# Side-chain chemistry at a nanobody interface with a DUF3572 protein

A surface that mixes hydrocarbon with amides and acids poses two chemical problems at once. A binder must cover the nonpolar parts closely, yet offer partners to the polar groups that it shields from water. The site studied here, on a DUF3572 domain-containing protein from Alphaproteobacteria, was a largely helical surface of this kind, and the binder was a nanobody (VHH). All structures were predicted, and every change in binding came from a computational assessment of those interfaces, not from experiment.

Target sequence: MKAEQAETIALQAIAYIGANEYALNALMSQSGMGPDDLRENLTDPAFLAGIMDFLLADEGNLLAFCEEINCQPELIVSARRALPGAENLWDG

Starting nanobody: DVQLQASGGGSVQAGGSLRLSCVASQNLSRFNAVGWYRQVPGSQRERVALIVGGLIYYAGSVEGRFTISRDNAKNSIYLQMNNLKPEDSAVYYCRAYTIDSYWGQGTQVTVSS

The predicted pose of the binder on its target:
Amino acid sequence: MKAEQAETIALQAIAYIGANEYALNALMSQSGMGPDDLRENLTDPAFLAGIMDFLLADEGNLLAFCEEINCQPELIVSARRALPGAENLWDG
Amino acid sequence: DVQLQASGGGSVQAGGSLRLSCVASQNLSRFNAVGWYRQVPGSQRERVALIVGGLIYYAGSVEGRFTISRDNAKNSIYLQMNNLKPEDSAVYYCRAYTIDSYWGQGTQVTVSS
């Protein structure tokens, strides 16, 4: 997957989180980030990678997001790999 | 396929206003994110304004002067540009996002001193 498509998918994830009160509350509870942080950082590839990490760690929100955009979770994994810091994600 | 057609560019003196329009060939409501970009020759495209779900982003250089909006009933994305400056001169491109992204052809904005 090319970085441009991964960024497009990450922007869809931000739209999902910003529009879903449950998902936004989960992000705020786990990371302290709020709507202002989403707005201010949505152009930063490293921030987008963190948003994808949030979704990949939260199965409920991941599956709901994938259903909304009509994709399989494997697409989200592929998008994460095309964003900064992917090697460290898998060191586990 | 989705086609985006941008219009409303032109020449205006500094301090003037322009309203850009971008019409989608399909139902715009299926796009969770839409935006406007601009490009000056020799530079990369710059993000000007985005609507991402319920969030609106503006580049610092245009905040307070530009307003992005969308009208899903008209399949249209708008950029109201007020208090234009010569440094706003560029080709402006609209963009709509799903899993893929789609670009309009550019519309030229030229701001004279």

Residues are numbered sequentially along each chain, not by an antibody convention. In the starting model, the binder's CDR2 loop met a nonpolar patch: Val52 lay against target Ile14, Ala15 and Leu42, Leu55 against Leu38, and Tyr57 against Leu42 and Thr43. Framework Arg47 also touched target Thr43, and Asn32 in CDR1 hydrogen-bonded to target Gln12. In CDR3, Arg95 formed a salt bridge with target Glu4, Tyr97 covered Thr8 and Leu11, and Ile99 rested on Ile9 and Leu75. Each trial mutated the best design so far and was compared with it.

## Trial 1: p.Val52Tyr and p.Tyr57Phe

With p.Val52Tyr and p.Tyr57Phe together in CDR2, predicted binding was much weaker. Both original residues had touched target Leu42, but the variant could not be placed reliably on the target. A phenol ring may have been too large for the valine's space, although the lost hydroxyl at position 57 could also have mattered. Neither mutation was kept.

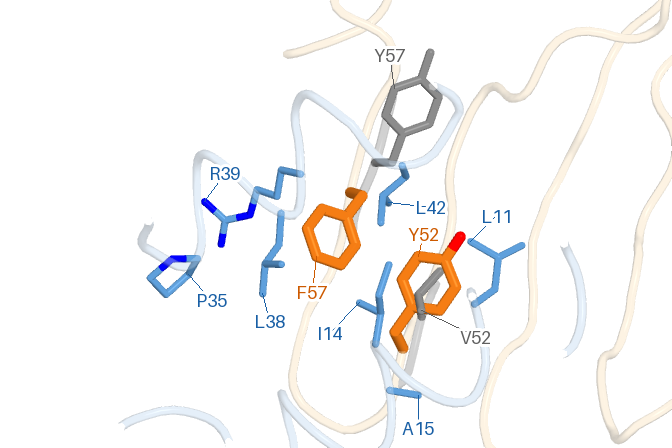
Close-up of p.Val52Tyr and p.Tyr57Phe, with old side chains in gray, new ones in orange, and target residues including Ile14, Ala15 and Leu42 in blue. In every panel, a dashed line is a polar contact in that particular model; the text goes by what most predictions agree on, which may be fewer bonds.

## Trial 2: p.Thr98Asp

The CDR3 mutation p.Thr98Asp was predicted to bind better and was carried forward. Threonine had only grazed target Thr8 and Gln12, and aspartate did the same. The contacts therefore did not explain the gain, and an indirect effect on the loop remained a conjecture.

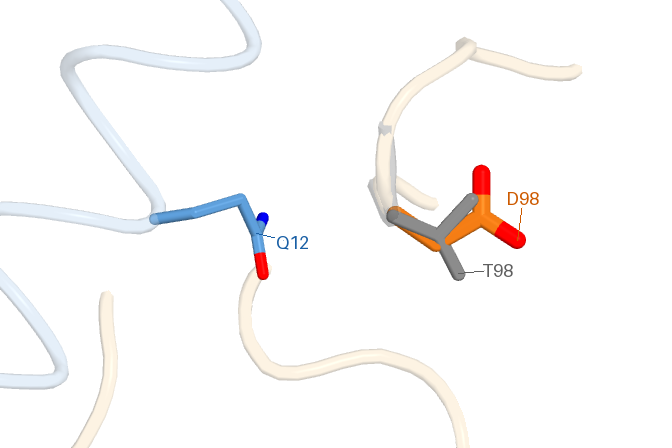
Close-up of p.Thr98Asp beside target Gln12.

## Trial 3: p.Leu55Lys and p.Tyr57Asn

Combining p.Leu55Lys and p.Tyr57Asn in CDR2 made predicted binding far weaker. The leucine had covered target Leu38, and the tyrosine Leu42 and Thr43. With a charged amine and a small amide in their places, no dependable binding geometry emerged. Poorer cover for the target's leucines was a plausible cause, though the two effects could not be separated. The pair was discarded.

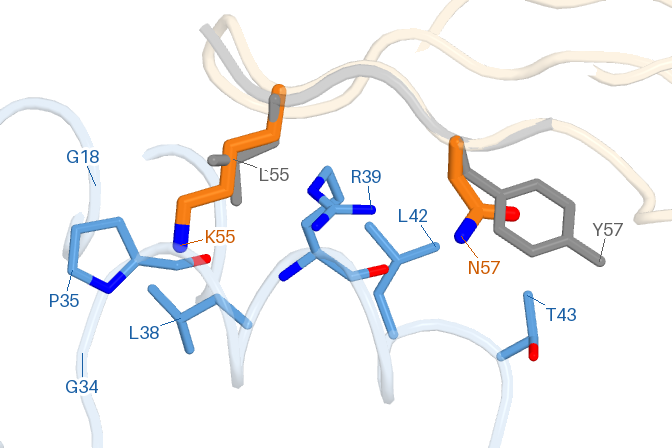
Close-up of p.Leu55Lys and p.Tyr57Asn, overlaid on the earlier design's pose, with target Leu38, Arg39, Leu42 and Thr43.

## Trial 4: p.Asn32Asp

After p.Asn32Asp in CDR1, the nanobody was predicted to bind worse. Asparagine had hydrogen-bonded to target Gln12, whereas aspartate lay against Ala15 and brought its negative charge near Glu68. The backbone hydrogen bond from binder Tyr97 to Gln12 also disappeared. Charge repulsion and the loss of the amide's hydrogen-bond donor probably both contributed, and Asn32 was retained.

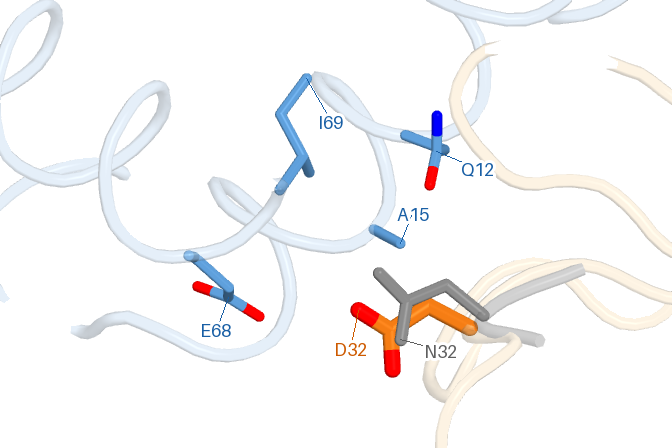
Close-up of p.Asn32Asp with target Gln12, Ala15, Glu68 and Ile69.

## Trial 5: p.Tyr97Met

Predicted binding became much stronger with p.Tyr97Met in CDR3. Like tyrosine, methionine covered target Thr8 and Leu11 and hydrogen-bonded through its backbone to Gln12. The new contacts arose nearby, where binder Arg95 gained a salt bridge to target Glu7 and binder Ile99 reached target Ile69. A slender, flexible side chain may have let the loop settle against the helix more comfortably than a rigid ring allowed. Met97 joined Asp98 in the best design so far.

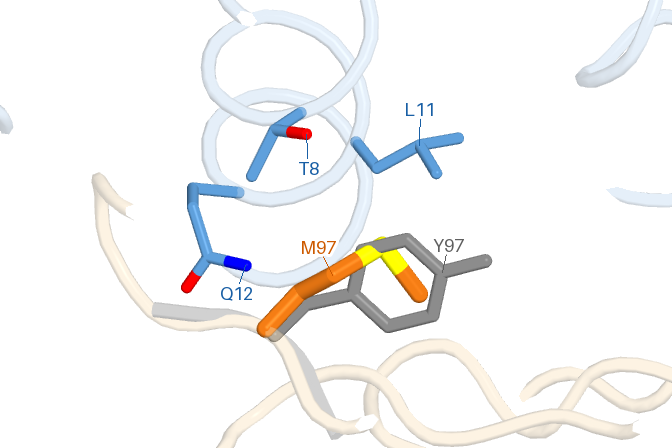
Close-up of p.Tyr97Met with target Thr8, Leu11 and Gln12.

## Trial 6: p.Leu55Pro

The CDR2 variant p.Leu55Pro was predicted to bind far worse. Leucine by now touched both Leu38 and Arg39 of the target, but proline kept only Arg39. Its short ring apparently could not reach Leu38, and its restricted backbone may also have distorted the loop. It was not adopted.

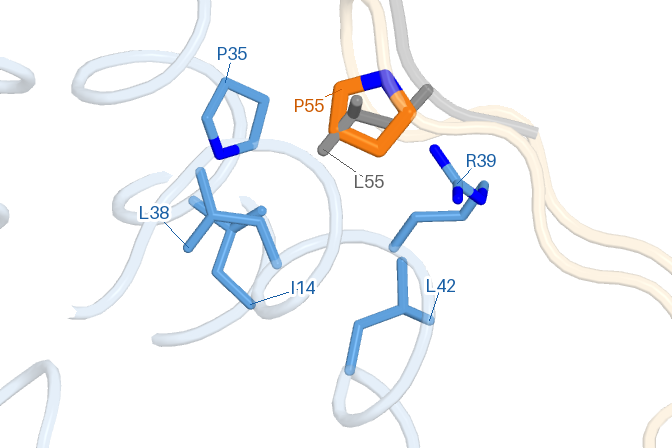
Close-up of p.Leu55Pro with target Leu38, Arg39 and their neighbors.

## Trial 7: p.Val52Leu

Introducing p.Val52Leu in CDR2 greatly weakened predicted binding. Valine had nestled among target Leu11, Ile14, Ala15 and Leu42. Leucine, although larger, lost Ile14 and Leu42, and the salt bridge from binder Arg95 to target Glu4 broke as well. Since both side chains are nonpolar, shape was the likely problem, which would also fit the tyrosine variant in trial 1. Val52 stayed.

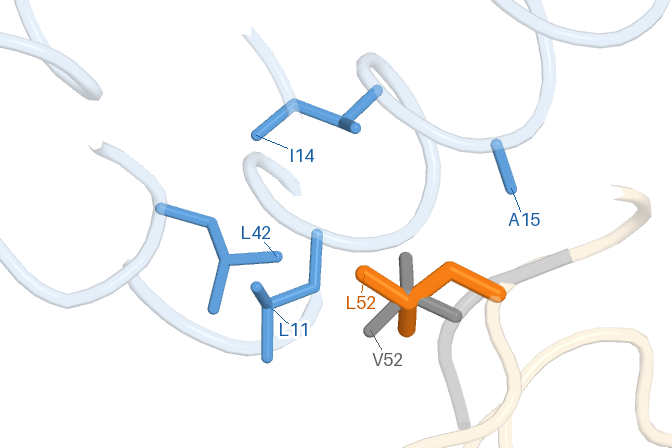
Close-up of p.Val52Leu among target Leu11, Ile14, Ala15 and Leu42.

## Trial 8: p.Asp100Glu

With p.Asp100Glu in CDR3, predicted binding was essentially unchanged. Aspartate had hydrogen-bonded to target Gln5, while the longer glutamate merely brushed Gln5 and Thr8. That bond seemed to add little, as can happen when water competes for the same polar groups. The design kept Asp100.

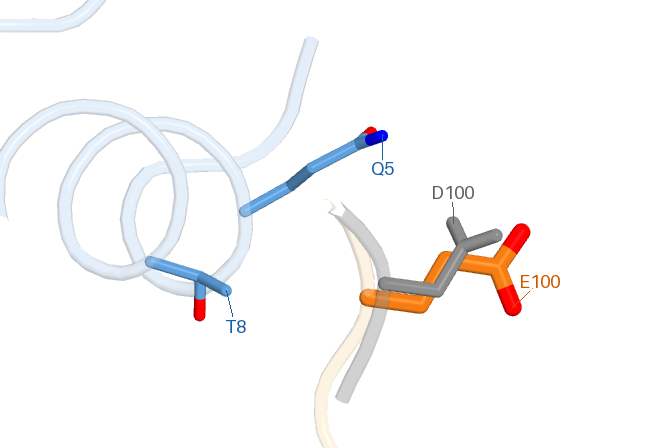
Close-up of p.Asp100Glu with target Gln5 and Thr8.

## Trial 9: p.Gly53Tyr

The nanobody carrying p.Gly53Tyr in CDR2 was predicted to bind much worse. Glycine had made only glancing contact with target Ala15, and the tyrosine variant yielded no trustworthy complex. There may have been no room for a ring, or the loop may have needed backbone angles that glycine adopts most easily. Gly53 was preserved.

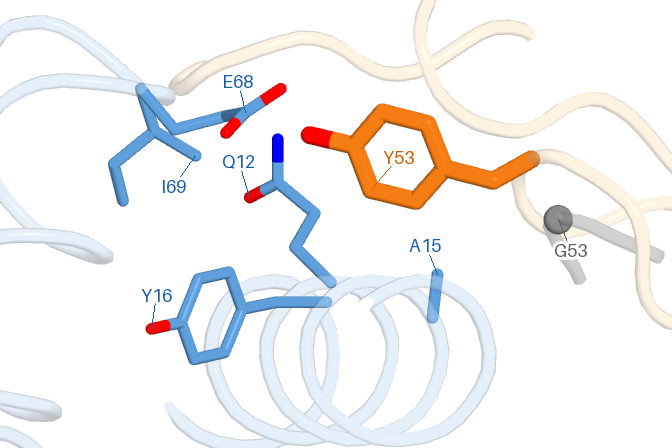
Close-up of p.Gly53Tyr with target Gln12, Ala15, Tyr16, Glu68 and Ile69.

## Trial 10: p.Ile99Tyr

Predicted binding was far weaker after p.Ile99Tyr in CDR3. Isoleucine had rested on target Ile69, with a backbone hydrogen bond to Gln5. Tyrosine lay on Leu75 instead, its backbone bonded to Thr8, and binder Ser101 came against target Glu4. This exchange of partners suggested that the bulky ring had displaced the loop, and the mutation was dropped.

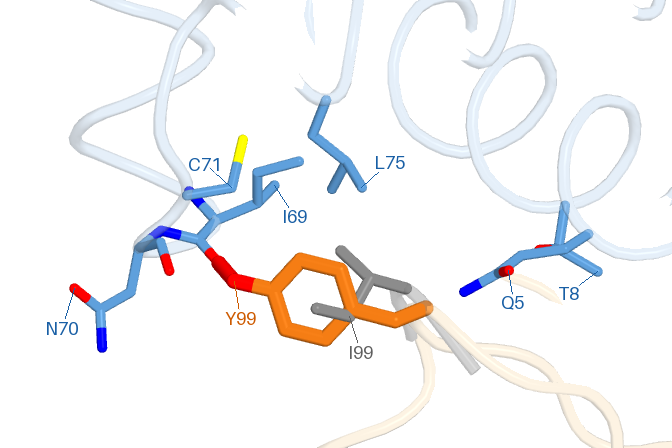
Close-up of p.Ile99Tyr with target Gln5, Thr8, Ile69 and Leu75.

## Trial 11: p.Ile99Thr

At the same position, p.Ile99Thr left predicted binding about level. Threonine preserved the backbone bond to target Gln5 and the contact with Ile69, and also touched Leu75. Like isoleucine, it branches at the β-carbon, so compact shape seemed to matter more here than a wholly nonpolar side chain. Ile99 remained in place.

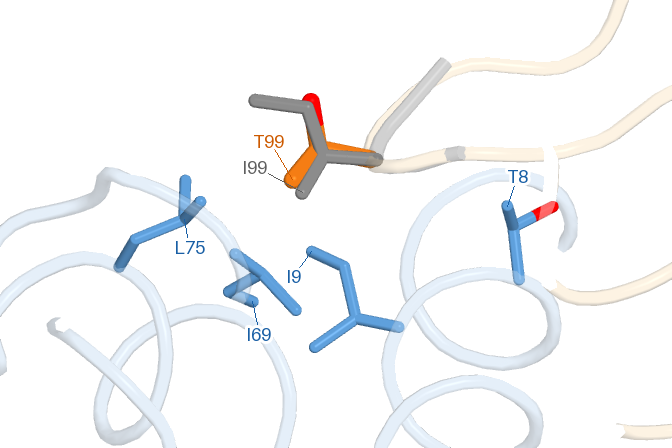
Close-up of p.Ile99Thr with target Thr8, Ile9, Ile69 and Leu75.

## Trial 12: p.Ala33Val and p.Leu55Phe

Pairing p.Ala33Val in CDR1 with p.Leu55Phe in CDR2 made no appreciable difference to predicted binding. Phenylalanine extended leucine's coverage of target Leu38 and Arg39 to Ile14, Gly18 and Pro35. Valine pressed on target Leu11 and Gln12, where alanine had only skimmed Gln12. Meanwhile, binder Asn32 lost its bond to Gln12, Met97 its contact with Leu11, and Asp100 its bond to Gln5. Valine may have crowded its neighbors, with gains and losses canceling. The pair was not retained.

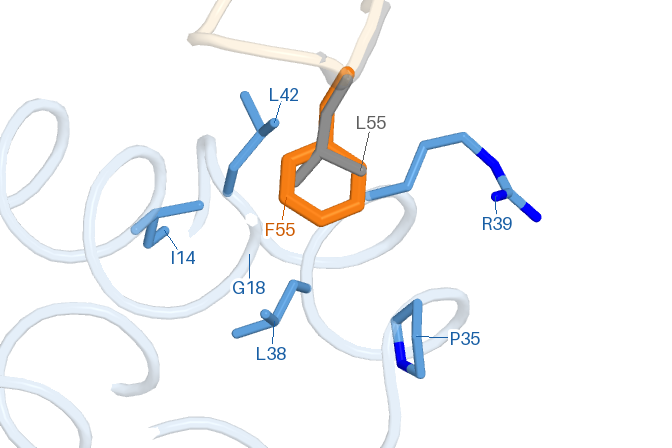
Close-up of p.Leu55Phe with target Ile14, Gly18, Pro35, Leu38 and Arg39.

## Trial 13: p.Leu55Phe and p.Tyr57Trp

When p.Leu55Phe was combined with p.Tyr57Trp in CDR2, predicted binding was stronger. Phenylalanine again spread beyond target Leu38 and Arg39 to Ile14, Gly18 and Pro35, while tryptophan took over tyrosine's contacts with Leu42 and Thr43. The larger side chains plausibly shielded more of this nonpolar patch from water, but neither could be credited alone. Both entered the best design so far.

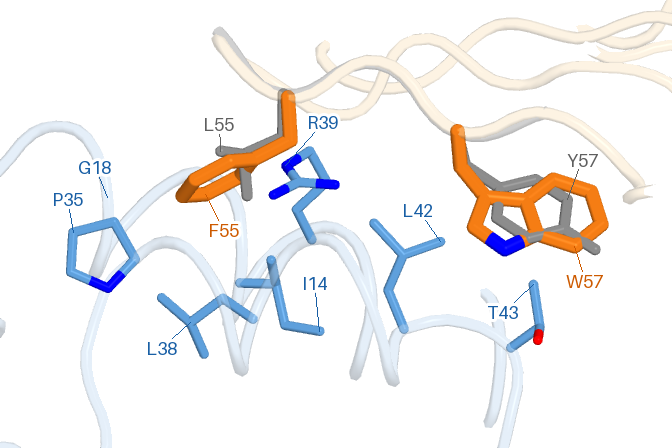
Close-up of p.Leu55Phe and p.Tyr57Trp with target Ile14, Pro35, Leu38, Leu42 and Thr43.

## Trial 14: p.Asp100Gly

The CDR3 variant p.Asp100Gly was predicted to bind about as well as its parent. Glycine gave up the hydrogen bond to target Gln5 and only skirted Thr8. The salt bridge from binder Arg95 to target Glu7 and a hydrogen bond from binder Trp103 to target Glu4 also vanished. These polar links appeared dispensable, but the mutation offered no gain and Asp100 was kept.

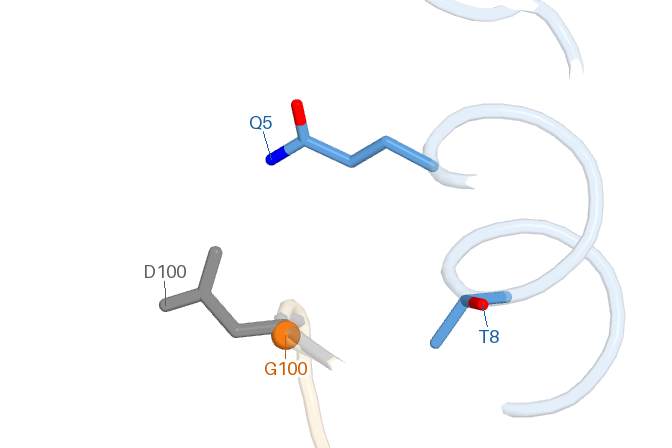
Close-up of p.Asp100Gly with target Gln5 and Thr8.

## Trial 15: p.Phe55Leu and p.Ile99Val

Predicted binding held steady with p.Phe55Leu in CDR2 and p.Ile99Val in CDR3. Leucine withdrew to target Leu38 and Arg39, while valine maintained isoleucine's backbone bond to Gln5 and its contact with Ile69. Phenylalanine's wider reach thus seemed unnecessary. This hinted that Trp57 had mattered in trial 13, although the accompanying valine left that uncertain. Neither mutation was carried forward.

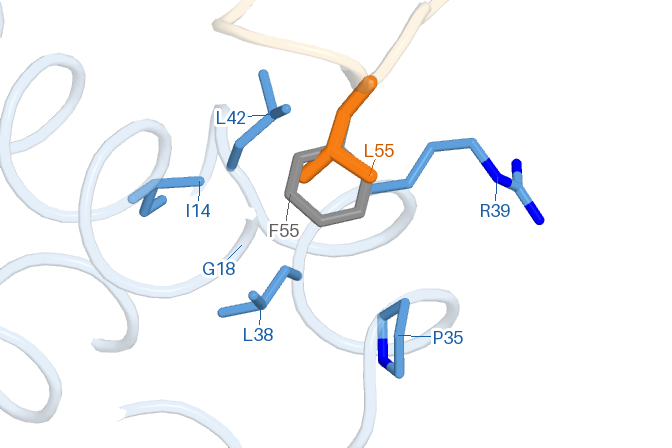
Close-up of p.Phe55Leu with target Ile14, Gly18, Pro35, Leu38 and Arg39.

## Trial 16: p.Asp98Asn

The CDR3 mutation p.Asp98Asn had little effect on predicted binding. Aspartate by this stage made a backbone hydrogen bond to target Gln12, and asparagine preserved it, though binder Arg95 lost its bridge to target Glu7. Since the neutral amide served about equally well, negative charge was unlikely to explain the gain in trial 2. Asp98 stayed.

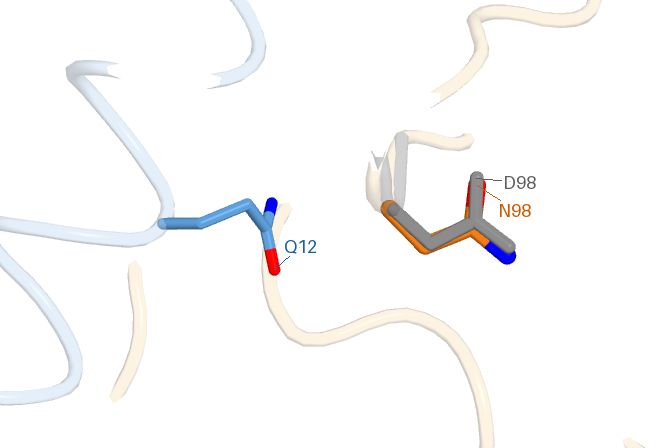
Close-up of p.Asp98Asn beside target Gln12.

## Trial 17: p.Asn32Leu and p.Leu50Ala

With p.Asn32Leu in CDR1 and p.Leu50Ala in CDR2, the nanobody was predicted to bind far worse. Asn32 had bonded to target Gln12 and touched Ala15, whereas Leu50 had lain at the fringe of Leu42 and Thr43. No credible arrangement was found for the variant. Leucine cannot replace an amide's hydrogen bond, but shortening residue 50 might also have removed support from CDR2. Both mutations were set aside.

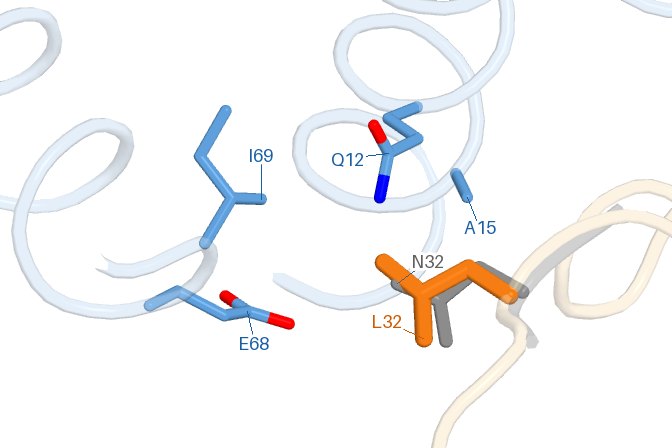
Close-up of p.Asn32Leu with target Gln12, Ala15, Glu68 and Ile69.

## The final design

The best design overall was that of trial 13, carrying p.Leu55Phe, p.Tyr57Trp, p.Tyr97Met and p.Thr98Asp. Its interface was modeled with confidence, and its predicted binding was much stronger than that of the starting nanobody.

Final sequence: DVQLQASGGGSVQAGGSLRLSCVASQNLSRFNAVGWYRQVPGSQRERVALIVGGFIWYAGSVEGRFTISRDNAKNSIYLQMNNLKPEDSAVYYCRAMDIDSYWGQGTQVTVSS

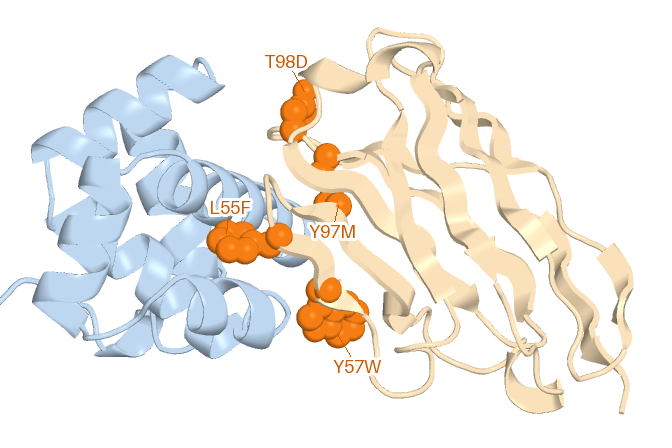
The final complex, with the target in pale blue, the binder in pale orange, and side chains that differ from the start as orange spheres.

## What the target wants from a binder

The predictions favored closely fitted nonpolar side chains, bordered by neutral hydrogen-bonding groups at target Gln12. In CDR2, this meant valine at binder position 52 among target Leu11, Ile14, Ala15 and Leu42, followed by glycine at 53. Position 55 accepted leucine or phenylalanine over target Leu38, and the best combination placed tryptophan at 57 over Leu42 and Thr43.

In CDR3, flexible methionine at 97 was strongly preferred to tyrosine over target Thr8 and Leu11. Position 98 suited aspartate or asparagine, and 99 a compact, β-branched residue against target Ile69. Position 100 was permissive. Binder Arg95 paired with target Glu4 and Glu7, though it was never mutated and the Glu7 bridge appeared expendable. In CDR1, the predictions favored asparagine at 32 as a partner for Gln12.

The changes to avoid, on this computed evidence, were extra bulk at 52, 53 or 99, proline at 55, polar replacements at 55 and 57 together, and an acid at 32 near target Glu68.